Interviewer: What is the target, and where does the binder sit?

Designer: It is a bacterial antibiotic biosynthesis monooxygenase. A helical minibinder of 73 residues lies across its helices, a loop and neighbouring strands. Every structure and binding outcome here is computed, not measured.

Interviewer: The target sequence is: MLGREEEGILMFVVVAKIKAKAGKGDELAEVFKRLVDYVTENEADTLTYICSRSSKNPDEFVFFERYVNEKAFQDHTSSQQFIEMAAAMQGMVEGPVEMDTYQEIAGKF

The starting binder is: QSRREEMRGLGEWFKEFAEYNYERARRRNPSEEADREFERLVREIERAIENGPTDDDFRRFQPELFNLLMRMQ

Folding the sequences together gives this model.
Amino acid sequence: MLGREEEGILMFVVVAKIKAKAGKGDELAEVFKRLVDYVTENEADTLTYICSRSSKNPDEFVFFERYVNEKAFQDHTSSQQFIEMAAAMQGMVEGPVEMDTYQEIAGKF
Amino acid sequence: QSRREEMRGLGEWFKEFAEYNYERARRRNPSEEADREFERLVREIERAIENGPTDDDFRRFQPELFNLLMRMQ
């Protein structure tokens, strides 16, 4: 992590919110853990990739993602593993994923 | 044939994702030109769904959508 503090002044940030269908939260969490494992092992330009589960509603999840640039994000979402994860979760999610992007302006890393 | 069903389902899911997030972006920054671009993208996604979408379709659609959403911020 220390060697990545100087990568790009402004990282590309994505926040994605995902809701599981009632009763599918644990199953969806396992899919997300496998995706995080893949990203950790394979995507050097995905600097941060955190899946969190709401403490108030265990069917609600949020991803916080930091990429060196937009291309790194596009590479992530175009990867075979992401496509397989997206296919695997289709019976488990309620409604569409809500996604927002941000320009990083400061942070402690 | 399970892969073909998966890819068609993924296409429908991506279309819903695109429509939902485009509408959110449009409310913040309405643009008739962006609306026309988005409508063209949706038609391309729909054609891919009809024809059996491929991995390459998603690699093409995804950057087009995200570039459009980013311009609307």
């Amino acid at each position: 992590m220390l060697g990545r503090e100087e990568e790009g002044i402004l990282m590309f940030v994505v926040v994605a919110k995902i809701k599981a269908k009632a009763g599918k939260g644990d199953e969806l969490a396992e899919v997300f853990k496998r995706l995080v494992d893949y990203v950790t092992e394979n995507e050097a330009d995905t600097l941060t990739y955190i899946c969190s589960r709401s403490s108030k509603n265990p069917d609600e999840f949020v991803f916080f993602e930091r990429y060196v640039n937009e291309k790194a994000f596009q590479d992530h979402t175009s990867s075979q593993q992401f496509i397989e994860m997206a296919a695997a979760m289709q019976g488990m999610v309620e409604g569409p994923v809500e996604m927002d992007t941000y320009q990083e302006i400061a942070g402690k890393f | 044939q399970s892969r073909r069903e998966e890819m068609r389902g993924l296409g429908e899911w991506f279309k819903e994702f695109a429509e939902y997030n485009y509408e959110r972006a449009r409310r913040r920054n309405p643009s008739e030109e962006a609306d026309r671009e988005f409508e063209r993208l949706v038609r391309e996604i729909e054609r891919a769904i009809e024809n059996g979408p491929t991995d390459d379709d998603f690699r093409r659609f995804q950057p087009e959508l995200f570039n459009l959403l980013m311009r609307m911020q």

Each mutant faces its parent, the best design so far. Binder Q62 hydrogen-bonds to target T77, and M70 touches target F12 and E70. What happens to predicted affinity with Q62F/M70Q?

Designer: Predicted affinity rises, making this the parent. F62 reaches target T77, F82, I83 and A86, while Q70 keeps target F12. Covering that largely nonpolar patch probably helps, though neither change is isolated.

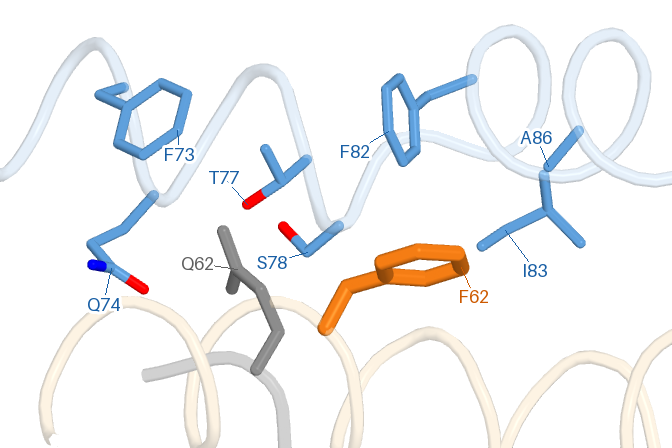
Q62F, old side chain gray and new orange, with target residues including T77, F82 and I83 in blue. Each close-up shows one of several predicted models, with close polar atoms joined by dashes; a bond that most other predictions lack is treated as absent in the text.

Interviewer: Would G9Q/F62V hurt the modelled grip? It replaces that ring and a glycine grazing target Q90.

Designer: Yes, predicted binding weakens. Q9 still only grazes Q90, and V62 retains just target T77. Valine seems too short to span the patch.

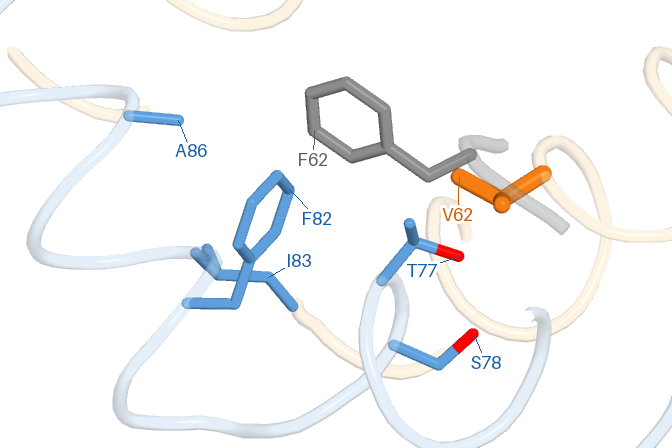
F62V beside target T77, F82, I83 and A86.

Interviewer: Binder F66 rests against target F73, T77 and M99, and Q70 against target F12. Is F66Y/Q70Y expected to be a poorer binder?

Designer: No, it is predicted to be equivalent, so the parent stays. Y66 adds target F82, while Y70 adds target T101 and a hydrogen bond to Q103. The extra contacts bring no evident benefit.

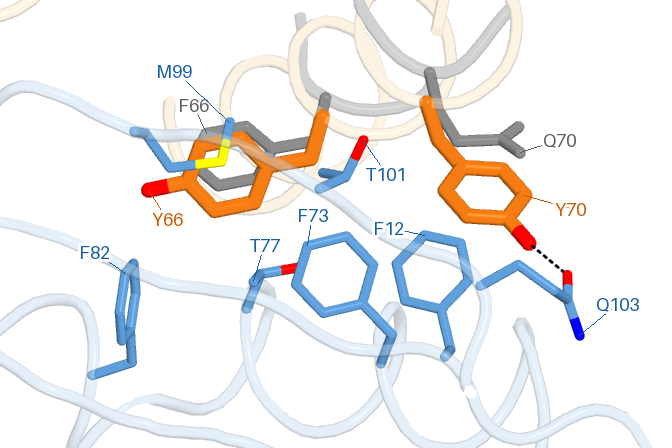
F66Y and Q70Y near target F12, F73, F82 and Q103.

Interviewer: Is G9N/W13I/R59N/F66L predicted to bind more tightly? Besides G9 and F66, it changes W13, against target M89, Q90 and V97, and R59, which meets target S78 and Q80.

Designer: No, about as tightly in the prediction, and it is set aside. I13 keeps only target Q90, N59 hydrogen-bonds to target S78, and L66 meets target F12, E70 and F73. Repacking may offset the losses.

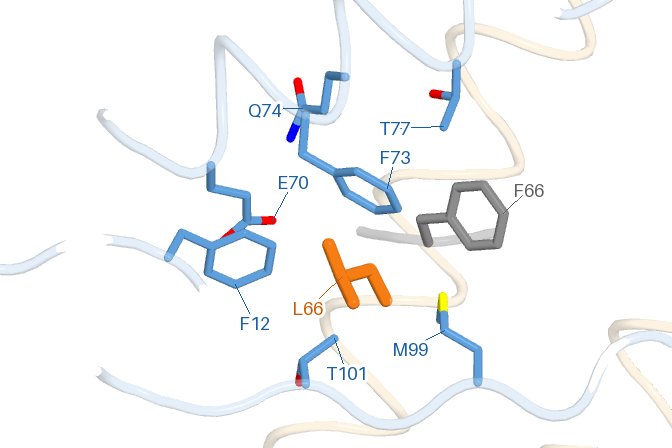
F66L near target F12, E70 and F73.

Interviewer: Binder R28 forms a salt bridge with target D100, and Q73 hydrogen-bonds to the target's T101 backbone. Does computed binding survive R28F/Q73M intact?

Designer: Yes, predicted binding is intact, and the parent stands. F28 has no lasting target contact, while M73 lies against D100 and T101. That salt bridge looks dispensable, unless new packing compensates.

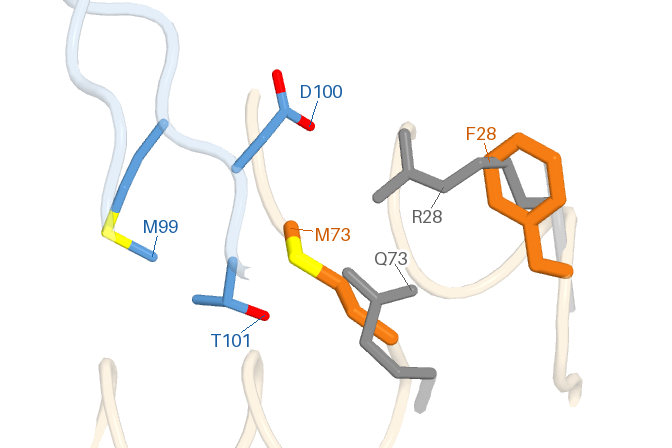
Q73M and R28F with target M99, D100 and T101.

Interviewer: I only want predicted improvements. Does L10Q/P63Q qualify? Binder L10 sits against target A86 and A87, and P63 against target Q74, T77 and S78.

Designer: It doesn't; predicted binding is flat. Q10 loses A86 and Q63 merely brushes Q74. Binder D55 and R59 gain target I83, perhaps making up the difference.

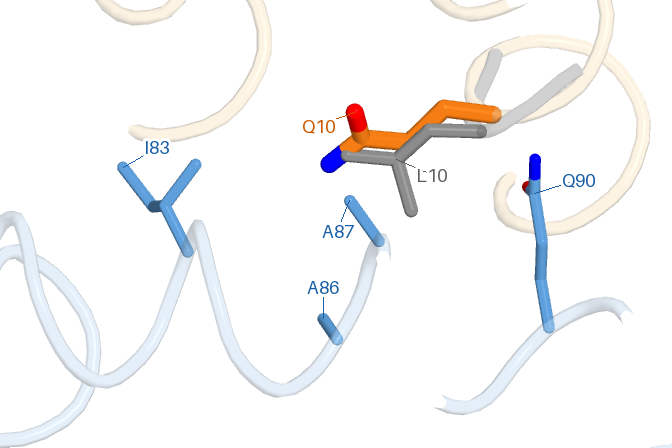
L10Q beside target A86, A87 and Q90.

Interviewer: What happens to computed affinity with E16Q/F66W? Binder E16 has no stable target partner, and F66 meets target F73, T77 and M99.

Designer: Predicted affinity falls sharply. Q16 skims target P96. W66 adds target Q74 and a hydrogen bond to T77, but binder F62 loses target I83 and A86. The larger ring may disturb its neighbour's fit.

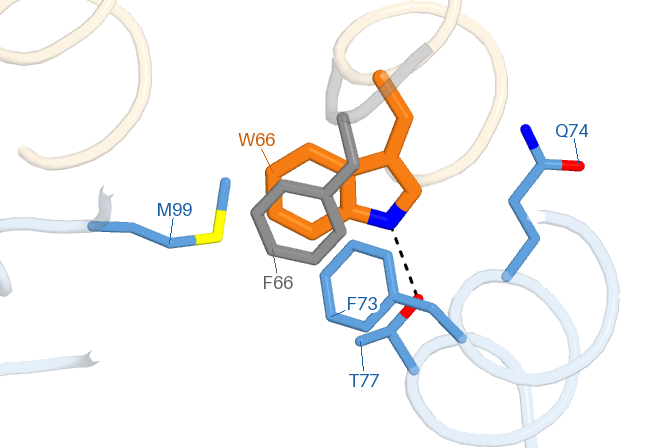
F66W among target F73, Q74, T77 and M99.

Interviewer: Binder M7 brushes target A87, and F17 leans on target V97. Would M7V/F17K hurt the predicted grip?

Designer: Yes, modelled binding is far weaker. V7 has no firm target contact, K17 trades V97 for a hydrogen bond to the target's G95 backbone, and binder Y20 loses packing against target E98. A charge probably suits this nonpolar spot poorly.

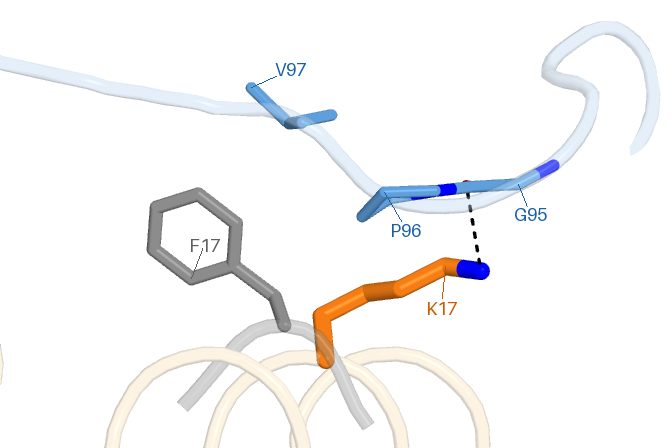
F17K beside target G95, P96 and V97.

Interviewer: Is E6R/L10H/F17Y/F66K modelled as a poorer binder? Binder E6 and L10 both meet target A87 and Q90, with F17 and F66 placed as before.

Designer: Yes, far poorer by prediction. The binder cannot be placed reliably, so no contacts explain it. Making several hydrophobic interface residues more polar at once is a plausible cause.

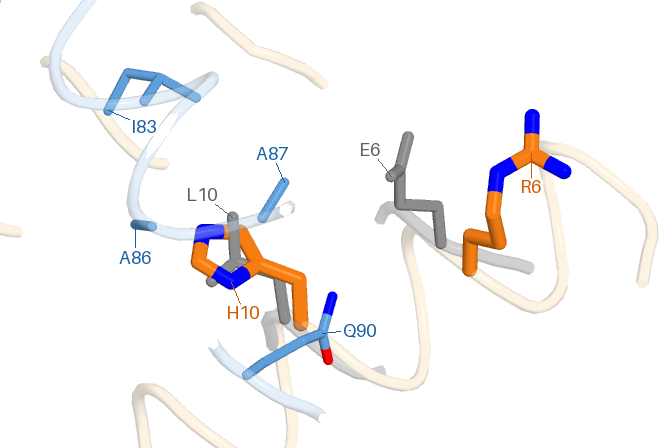
L10H and E6R overlaid on the parent's pose, near target A86, A87 and Q90.

Interviewer: Binder D55 hydrogen-bonds to target Q80 but sits near the like-charged target E84. P63 contacts target Q74, T77 and S78. Is D55A/P63G expected to bind more tightly?

Designer: No, less tightly, as modelled. A55 hardly reaches target I83, G63 hardly reaches Q74, and binder R59 also loses its bond to Q80. Lost contacts and glycine's flexibility may outweigh any relief from repulsion.

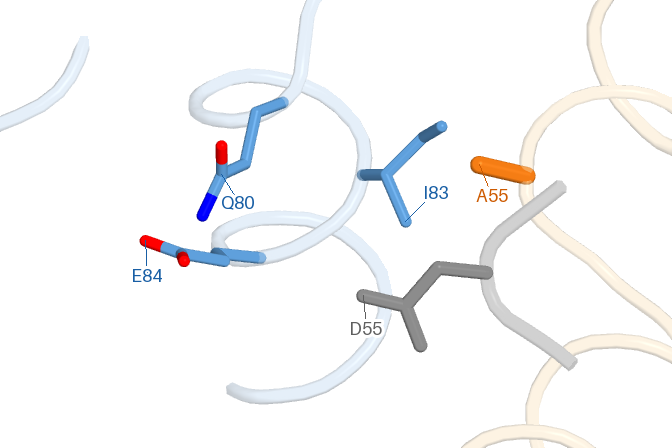
D55A near target Q80, I83 and E84.

Interviewer: Does modelled binding survive W13F/V42I? Binder W13 covers target M89, Q90 and V97, while V42, in the second helix, is off the interface.

Designer: Yes, and it is predicted to improve, so both changes carry forward. F13 meets target M89, Q90 and V93, and I42 stays off the interface. The smaller ring may seat better, or isoleucine may adjust the binder's own packing.

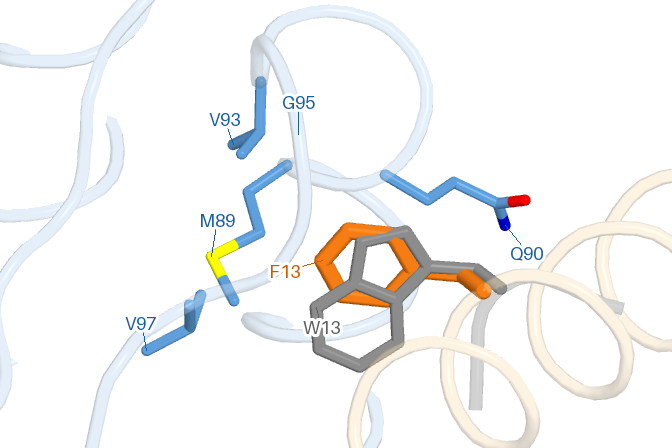
W13F among target M89, Q90, V93 and V97.

Interviewer: Does E6I/G11F/N29S/E44R qualify as a computed improvement? Of these binder residues, only E6 engages the target, at A87 and Q90.

Designer: It qualifies; predicted binding goes up, and this becomes the parent. I6 just grazes A87 and the others make no lasting target contact, so direct contacts don't explain it. Binder M7, F13 and F58 gain target I83, V97 and F82 respectively, while F62 loses target F82 and R28 its salt bridge. The helices may settle differently.

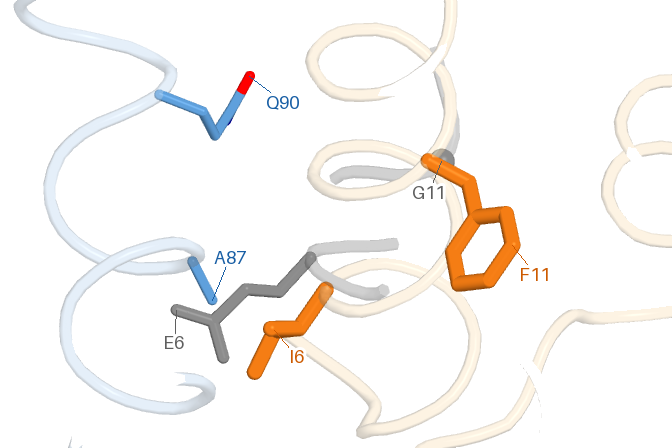
E6I and G11F with target A87 and Q90.

Interviewer: Binder R24 forms salt bridges with target E98 and D100 and bonds to the M99 backbone. F62 now rests on target F73 and T77. What does R24I/F62I do to predicted affinity?

Designer: Computed affinity drops steeply. Neither isoleucine holds onto the target. Losing charge pairing and aromatic packing probably both matter, though their shares are unknown.

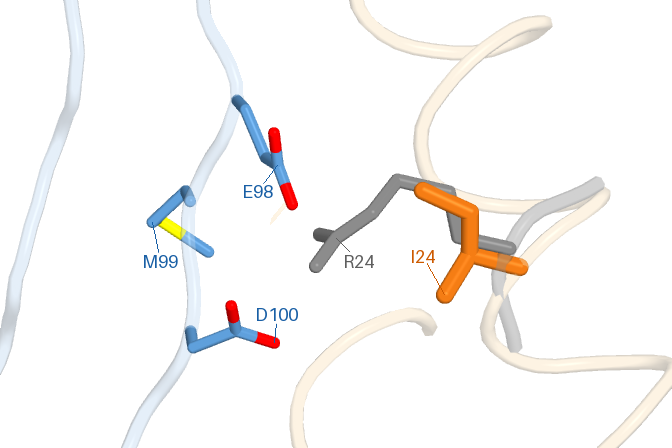
R24I opposite target E98, M99 and D100.

Interviewer: Would I6V/E16R/Y20R/R24A hurt the modelled grip? Besides R24, it changes I6 and E16, which skim target A87 and P96, and Y20, which covers target P96 and hydrogen-bonds to E98.

Designer: Yes, binding is expected to weaken. V6 and R16 remain marginal. R20 forms a salt bridge with target E98, but A24 loses contact. A nearby arginine apparently cannot replace R24's reach to target D100 and M99.

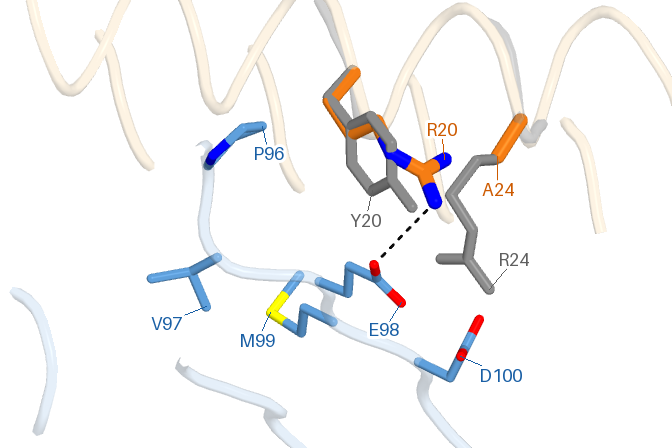
Y20R and R24A along target P96, E98, M99 and D100.

Interviewer: Binder L10 touches target A86 and A87, F17 target V97 and M99, D55 target Q80 and I83, and Q73 target T101. Is L10W/F17M/D55Q/Q73H expected to be a poorer binder?

Designer: Yes, it is predicted to be much poorer. W10 lies on target F82, I83 and A86, while binder F58 loses F82 and I83, suggesting crowding. But M17 also loses target M99, Q55 shifts toward target S78 and H73 disengages, so the cause is uncertain.

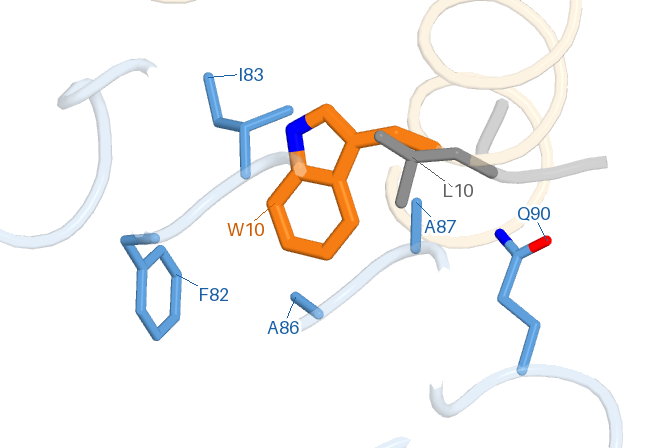
L10W beside target F82, I83 and A86.

Interviewer: Binder Q70 now touches target F12 and hydrogen-bonds to target E70 and T101, with F62 still on target F73 and T77. Is F62H/Q70M predicted to bind more tightly?

Designer: No, less tightly in the prediction. H62 bonds to T77 and touches target F82 but leaves F73. M70 lies against F12 and E70 without hydrogen bonds. Either the more polar ring or the missing amide could be responsible.

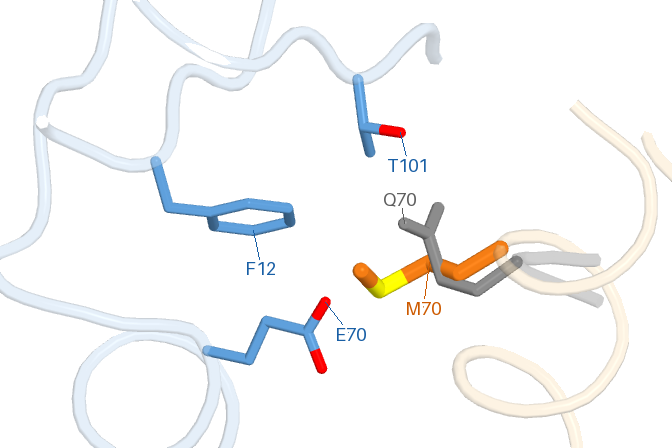
Q70M near target F12, E70 and T101.

Interviewer: Does computed binding survive E16F/F62T intact? It replaces that same ring and the glutamate skimming target P96.

Designer: No, predicted binding weakens. F16 settles on target G95 and P96, but T62 scarcely reaches target T77, and binder F66 shifts off target F12 and E70. The added ring seemingly cannot offset the lost one.

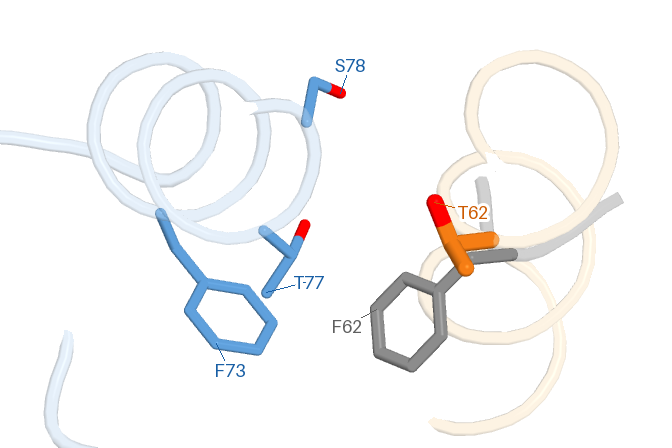
F62T beside target F73, T77 and S78.

Interviewer: Which design comes out best overall?

Designer: The one combining Q62F/M70Q, W13F/V42I and E6I/G11F/N29S/E44R. It is predicted to bind far better than the start, with a confidently modelled interface.

Its sequence is: QSRREIMRGLFEFFKEFAEYNYERARRRSPSEEADREFERLIRRIERAIENGPTDDDFRRFFPELFNLLQRMQ

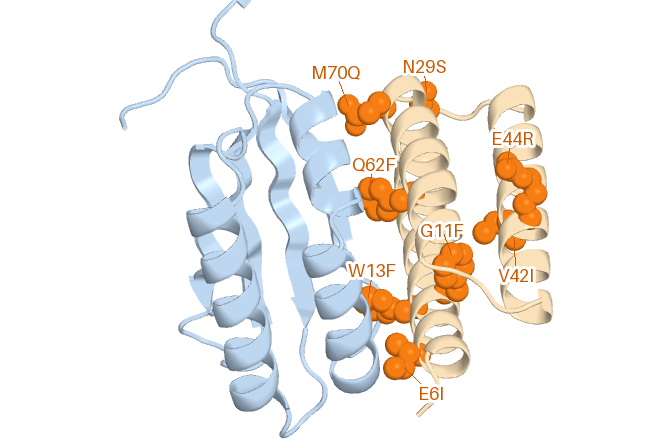
The final complex, target pale blue and binder pale orange, with side chains that differ from the start as orange spheres.

Interviewer: So what does this target want from a binder?

Designer: The predictions favor well-sized hydrophobic side chains bordered by polar anchors, though the changes come in groups and each position's role is inferred. On the binder's first helix, they favor F13 against target M89, V93 and V97, and F17 against target V97 and M99. Y20 and R24 engage the target's acidic strand, and N21, never varied, bonds to the target backbone.

On the third helix, they favor phenylalanine at 62 over target T77, and Q70 hydrogen-bonding near target F12. Position 66 suits phenylalanine, with tyrosine and leucine apparently tolerated.

They disfavor mutants that shrink F62 or make it polar, remove R24, put lysine at 17 or 66, put tryptophan at 10 or 66, or trim D55 and P63 together. An added contact is not enough by itself, so check what its neighbours lose.